Substitutions in a minibinder against a bacterial KfrA N-terminal DNA-binding domain-containing protein

Target sequence: MLRGKQLDEVIEQELQMMLVEGFEKSPISHKALHSRLTAKGYISGGLSTLSSVERKKLISLYVSEQISPLHLKTKEQQLYVNRKTRQALTDTNKNLRTQIDDLESQLNQNTETLINIIEEVKLRSNLKVDHLLAPHLLKKYLSQE

Starting minibinder sequence: MSIAEQFEELKRQYRRAAREVKRLKRMARALPEGEGSRELAEIVRKMKRLLRLSQRIFRRIMRLIKELAAMNS

Predicted complex (target, then binder):
């Protein structure tokens, strides 16, 4: 279970995630944040875990930003949330682009494996499957005549 | 449905999935740096669905190859 600074870090991390997900999907509230932190195993206590003055203020800042992103708040509040939002978005975007590259690589590897299997089947079984292959696979398959 | 017709349908599904991956990668490249996290997350979700579909297509192809081998024995 997390406490102190470590808990504060994951609280803000989760609030940033809820901002990214949007009001319709993930409206920010004490209850919703508590539920998410409990589900991830970061806390086990009740709602009072999030009731400190500093945590209430942080949650309130993110509620305001989520429901009124174009409204001007105090300059201090807006600068703080904007800085944290940019930092979190930069890290998140880097991670997401890495995931996209990994997923593309896995999909390409699946294609390579399929080609290898079909070529092996042709060599060993006299199966007539060439009309069933994708065009790029069929071009490679036919060249083995 | 014949085995040959099932291979043709799986080929079409595979071709559609491959085109969609290319489209999603282009969309991700077009998004401004430092912005578009929601759109990137949606692209990741769609690519994960396409990966699962690709794995299902692969398993179906393997099953059909086994069925063809059994028919030819």
């Amino acid at each position: 279970m997390l406490r102190g600074k470590q808990l504060d870090e994951v609280i803000e991390q989760e609030l940033q995630m809820m901002l990214v997900e949007g009001f319709e999907k993930s409206p920010i509230s004490h209850k919703a944040l508590h539920s998410r932190l409990t589900a991830k195993g970061y806390i086990s206590g009740g709602l009072s875990t999030l009731s400190s003055v500093e945590r209430k203020k942080l949650i309130s800042l993110y509620v305001s930003e989520q429901i009124s992103p174009l409204h001007l708040k105090t300059k201090e509040q807006q600068l703080y949330v904007n800085r944290k939002t940019r930092q979190a978005l930069t890290d998140t975007n880097k991670n997401l682009r890495t995931q996209i590259d990994d997923l593309e690589s896995q999909l390409n590897q699946n294609t390579e494996t399929l080609i290898n299997i079909i070529e092996e089947v042709k060599l060993r079984s006299n199966l007539k499957v060439d009309h069933l292959l994708a065009p790029h696979l069929l071009k490679k398959y036919l060249s083995q005549e | 449905m014949s085995i040959a017709e099932q291979f043709e349908e799986l080929k079409r599904q595979y071709r559609r999935a491959a085109r969609e991956v290319k489209r999603l990668k282009r969309m991700a490249r077009a998004l401004p740096e430092g912005e578009g996290s929601r759109e990137l997350a949606e692209i990741v979700r769609k690519m994960k669905r396409l990966l699962r579909l690709s794995q299902r297509i692969f398993r179906r192809i393997m099953r059909l190859i086994k069925e063809l081998a059994a028919m030819n024995s």

The site is a helical stretch of the KfrA domain-containing target, where L96, I100, L103, L107 and L114 form a hydrophobic stripe bordered by polar residues such as N93, R97, D101, E104 and N110. The 73-residue binder lays two helices along it, and the connecting loop meets target N93 and R97. All structures and effects on binding described here are computed, and none has been measured. Each mutant carries substitutions in the binder and is compared with the template, the best design up to that point.

(1) L51R is computed to be neutral, and the template is unchanged. In helix 2, L51 rests against target Q106 and L107, whereas arginine lies against L103 and hydrogen-bonds to Q106. The new contacts may offset the lost packing.

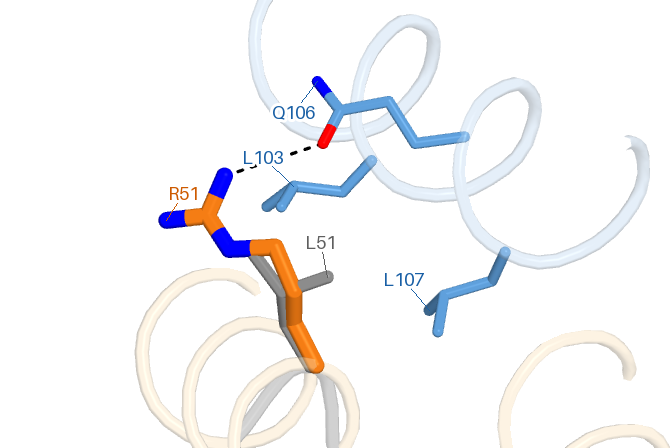
Binder L51R near target L103, Q106 and L107, with the old side chain in gray, the new one in orange and target residues in blue. Here and below, any dashes link polar atoms that lie close in one sampled model; the discussion ignores those that don't recur across predictions.

(2) L31Q performs on a par with the template in silico and is not kept. Both residues hydrogen-bond to target R97 through the loop backbone, which probably explains why the side chain matters little.

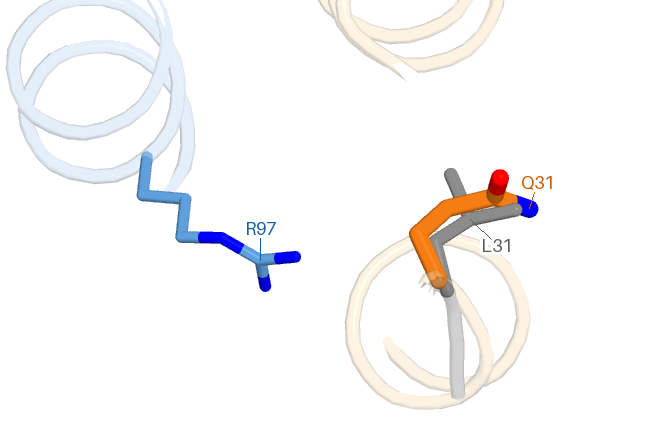
Binder L31Q beside target R97.

(3) K25D+N72F is expected to be a weaker binder and is dropped. In the template, K25 of helix 1 forms salt bridges with target D101 and E104, while N72, at the end of helix 2, only grazes target L127. The mutant cannot be placed reliably on the target. Repulsion between aspartate and the acidic pair is a plausible cause, but the substitutions are not tested separately.

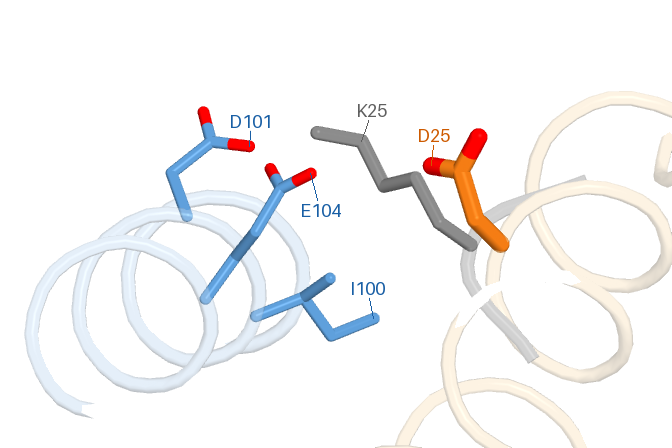
Binder K25D overlaid on the template's pose, with target I100, D101 and E104.

(4) R15Y+S54Q outperforms the template in silico and replaces it. In helix 1, R15 has no stable partner, whereas tyrosine touches target I115. In helix 2, S54 hydrogen-bonds to target N110. Glutamine keeps that bond, adds others to T111 and the L107 backbone, and packs against L107 and N110. Its longer amide side chain appears to reach groups that serine cannot, although this pair alone does not show which substitution helps.

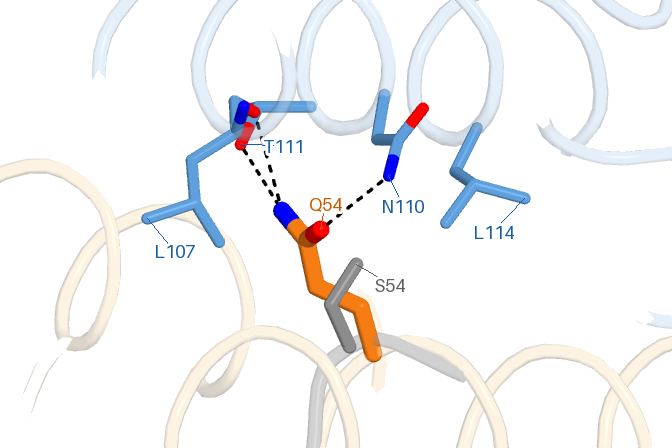
Binder S54Q with target L107, N110, T111 and L114.

(5) K11M leaves predicted binding about the same and is set aside. K11, in helix 1, contacts target I115 and forms a salt bridge with E119, but sits near the positive K122. Methionine packs against target I118 and E119 instead. Removing an attraction and a repulsion together may roughly cancel.

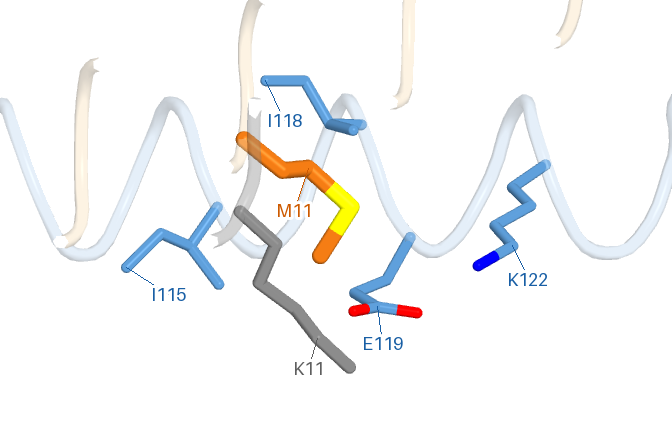
Binder K11M with target I115, I118, E119 and K122.

(6) K25H+L50S is computed to be unfavorable, so the template stands. Histidine still touches target E104, but a hydrogen bond to D101 replaces the lysine's salt bridges. In helix 2, serine gives up the contact of L50 with target L107, and binder M47 also loses L107. Weaker charge pairing, poorer hydrophobic coverage or both could be responsible.

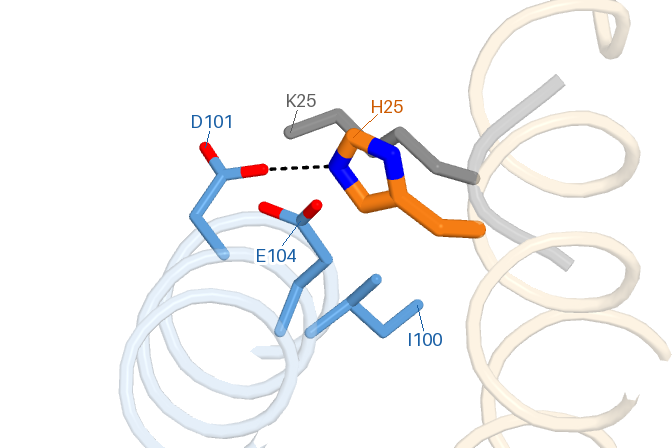
Binder K25H with target I100, D101 and E104.

(7) L40I underperforms in silico and is rejected. Either residue, early in helix 2, contacts target L96, R97 and I100. Nearby, binder A28 and A41 lose target I100 and L96, respectively, although binder S37 and I61 gain contacts. Branching next to the backbone may disturb the local fit, but the contacts give no clear explanation.

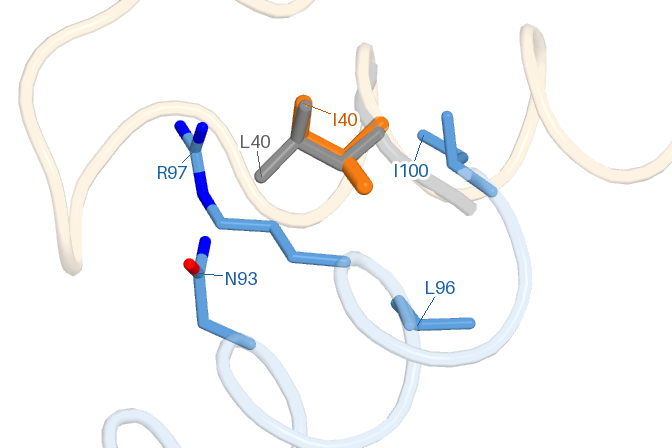
Binder L40I among target N93, L96, R97 and I100.

(8) A69G has no appreciable computed effect and is not retained. Neither residue makes a lasting contact with the target from this position late in helix 2.

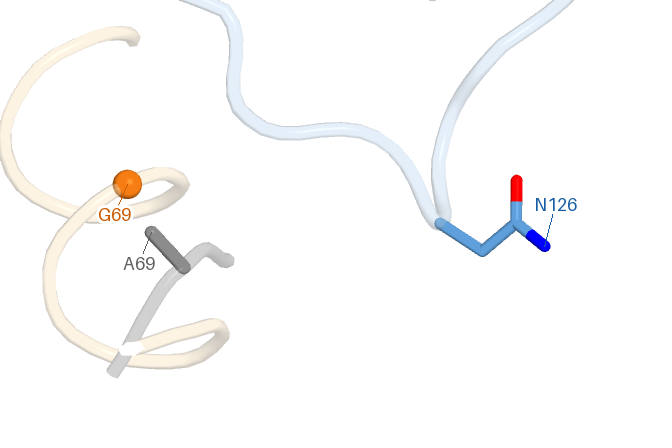
Binder A69G with target N126.

(9) For M47Y+R59Y, weaker binding is expected, and the template stays. Both positions are in helix 2. Y47 covers target I100, L103 and L107 as methionine does, and Y59 packs against and hydrogen-bonds to target Q144, where arginine has no stable partner. Although other contacts form, binder K25 loses its salt bridge to target D101, and binder V21 and A28 lose target E104 and I100. Helix 1 may be seated less well, but neither substitution can be singled out.

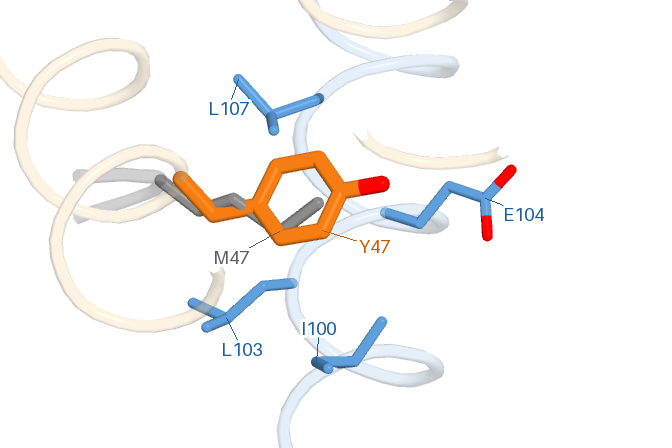
Binder M47Y with target I100, L103, E104 and L107.

(10) G36L+Q54S underperforms by a wide margin in silico and is discarded. In the template, loop residue G36 lies at the fringe of target N93, and Q54 bonds to target L107, N110 and T111. No dependable arrangement emerges for the mutant. Serine presumably forfeits much of that network, while leucine may strain a loop suited to glycine, and either could contribute.

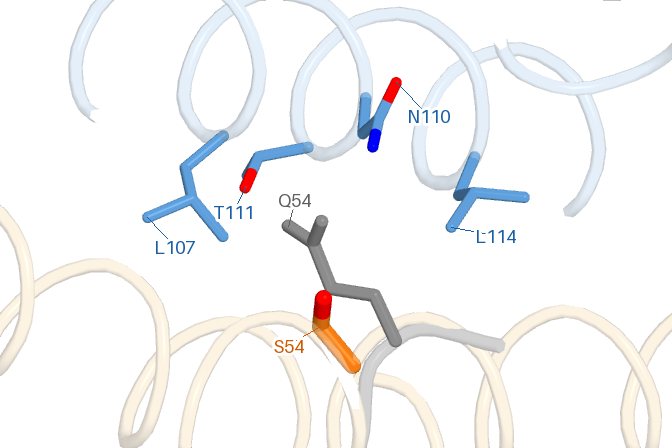
Binder Q54S overlaid on the template's pose, with target L107, N110, T111 and L114.

(11) Q55R is expected to bind about as well as the template, which remains in place. Q55, in helix 2, hydrogen-bonds to target Q144, and arginine finds no lasting partner. This bond outside the main site seems dispensable.

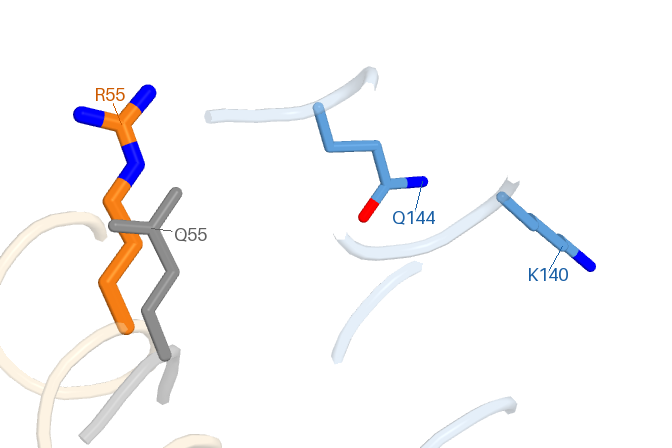
Binder Q55R with target K140 and Q144.

(12) Y15R is computed to be favorable and gives the new template. Restoring arginine removes the tyrosine's contact with target I115, while binder I57 and F58 gain target L114 and I117. Arginine itself has no stable contact, so the benefit may be indirect. The design now differs from the start only by S54Q, which isolates glutamine as the helpful substitution in mutant 4.

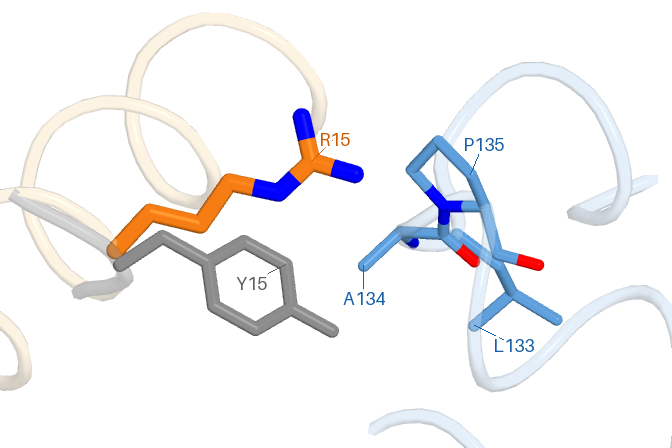
Binder Y15R with target L133, A134 and P135.

(13) M47V is expected to be a much weaker binder and is not kept. Methionine spans target I100, L103 and L107, whereas valine reaches only L103. The binder shifts, with its Y14 moving from target L114 and I115 to L107. A short, branched side chain probably cannot fill this central position.

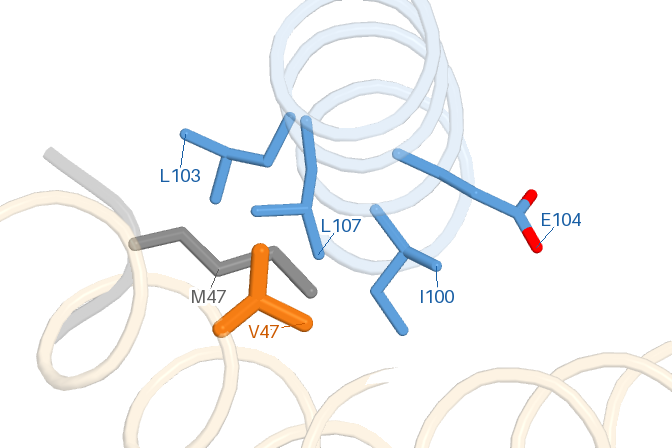
Binder M47V with target I100, L103, E104 and L107.

(14) With Y14L, the design outperforms the template in silico, and the substitution is carried forward. Both side chains reach target L114 and I115 from helix 1. Binder V21 and I61 gain target E104 and L114, while binder I57 and F58 lose the contacts acquired in mutant 12. The smaller leucine may fit this aliphatic patch better, though the contacts do not settle the reason.

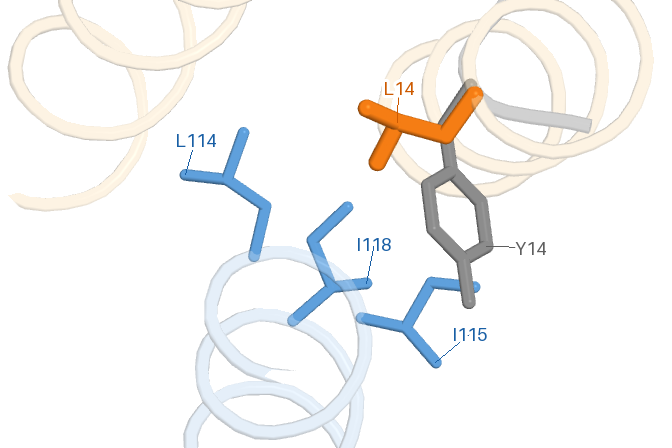
Binder Y14L with target L114, I115 and I118.

(15) M47Y, now alone, matches the template in silico and is not adopted. Tyrosine retains target I100, L103 and L107 and adds E104, suggesting that reach matters more here than exact shape. Because the template has changed, this does not prove that R59Y causes the decline in mutant 9.

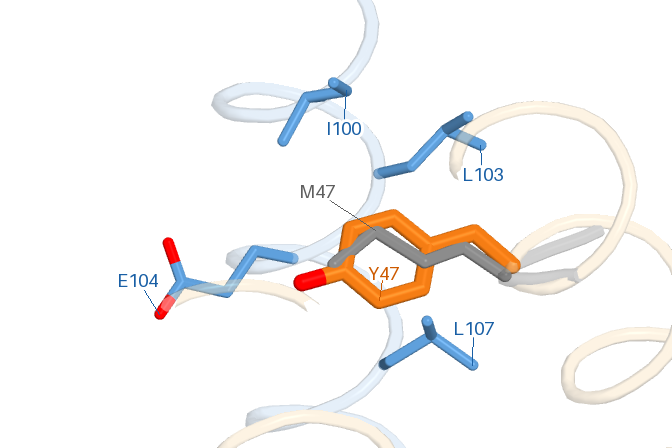
Binder M47Y beside target I100, L103, E104 and L107.

(16) L14I+L51M makes little computed difference, and neither substitution is kept. Isoleucine preserves contact with target L114 and I115 and adds T111, while methionine takes over the packing against Q106 and L107. Both conservative exchanges appear to maintain hydrophobic coverage.

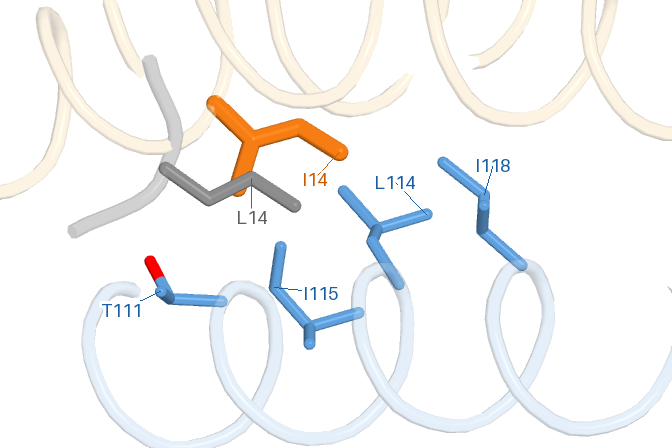
Binder L14I with target T111, L114, I115 and I118.

(17) F58L+I61R is computed to be unfavorable, leaving the template as it is. In helix 2, L58 touches target L114 as phenylalanine does, but R61 contacts I117 in place of the isoleucine's L114 and I118. The cost may come from a charge on a hydrophobic surface, from reduced bulk at position 58, or from both.

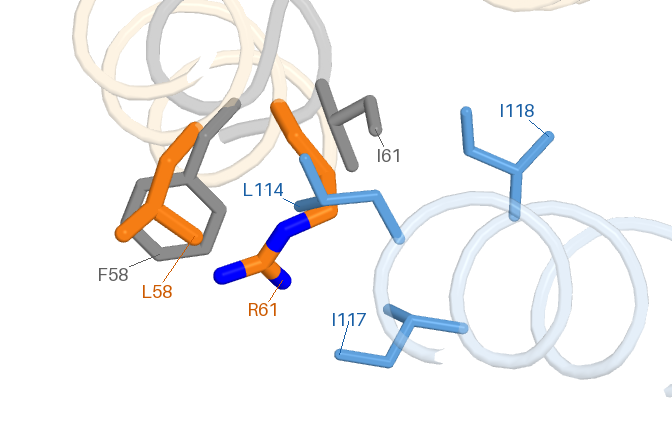
Binder F58L+I61R with target L114, I117 and I118.

The best design overall is mutant 14, which carries Y14L+S54Q relative to the start. It is expected to be a much stronger binder than the starting design, and its interface is predicted with confidence.

Final sequence: MSIAEQFEELKRQLRRAAREVKRLKRMARALPEGEGSRELAEIVRKMKRLLRLQQRIFRRIMRLIKELAAMNS

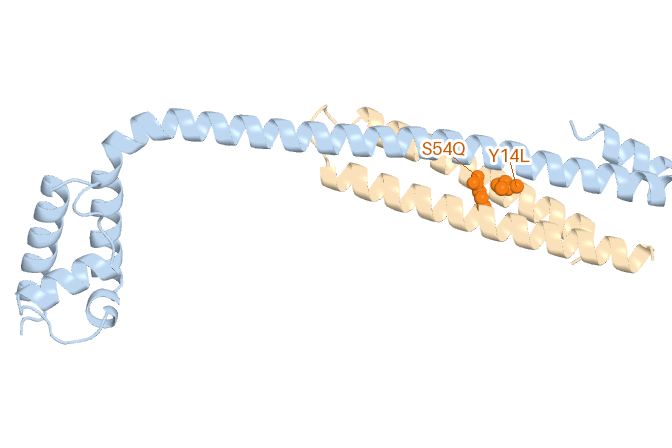
The final complex, with the target in pale blue, the binder in pale orange and the side chains that differ from the start as orange spheres.

The predictions favor a binder that covers the target's hydrophobic stripe and pairs with its polar borders. The clearest evidence supports glutamine at binder position 54, bonding to target N110, T111 and the L107 backbone, and a long or large side chain at 47, methionine or tyrosine, spanning target I100, L103 and L107. An aliphatic residue suits position 14, against target L114 and I115, and leucine is preferred to isoleucine at 40. Paired substitutions suggest, less directly, keeping binder K25 opposite target D101 and E104 and retaining the hydrophobic L50, F58 and I61. Binder positions 11, 31, 51, 55 and 69 tolerate the replacements tried. The predictions argue against valine at 47 and tyrosine at 15 and, more tentatively, against an acid at 25, a bulky residue at 36 or a charge at 61.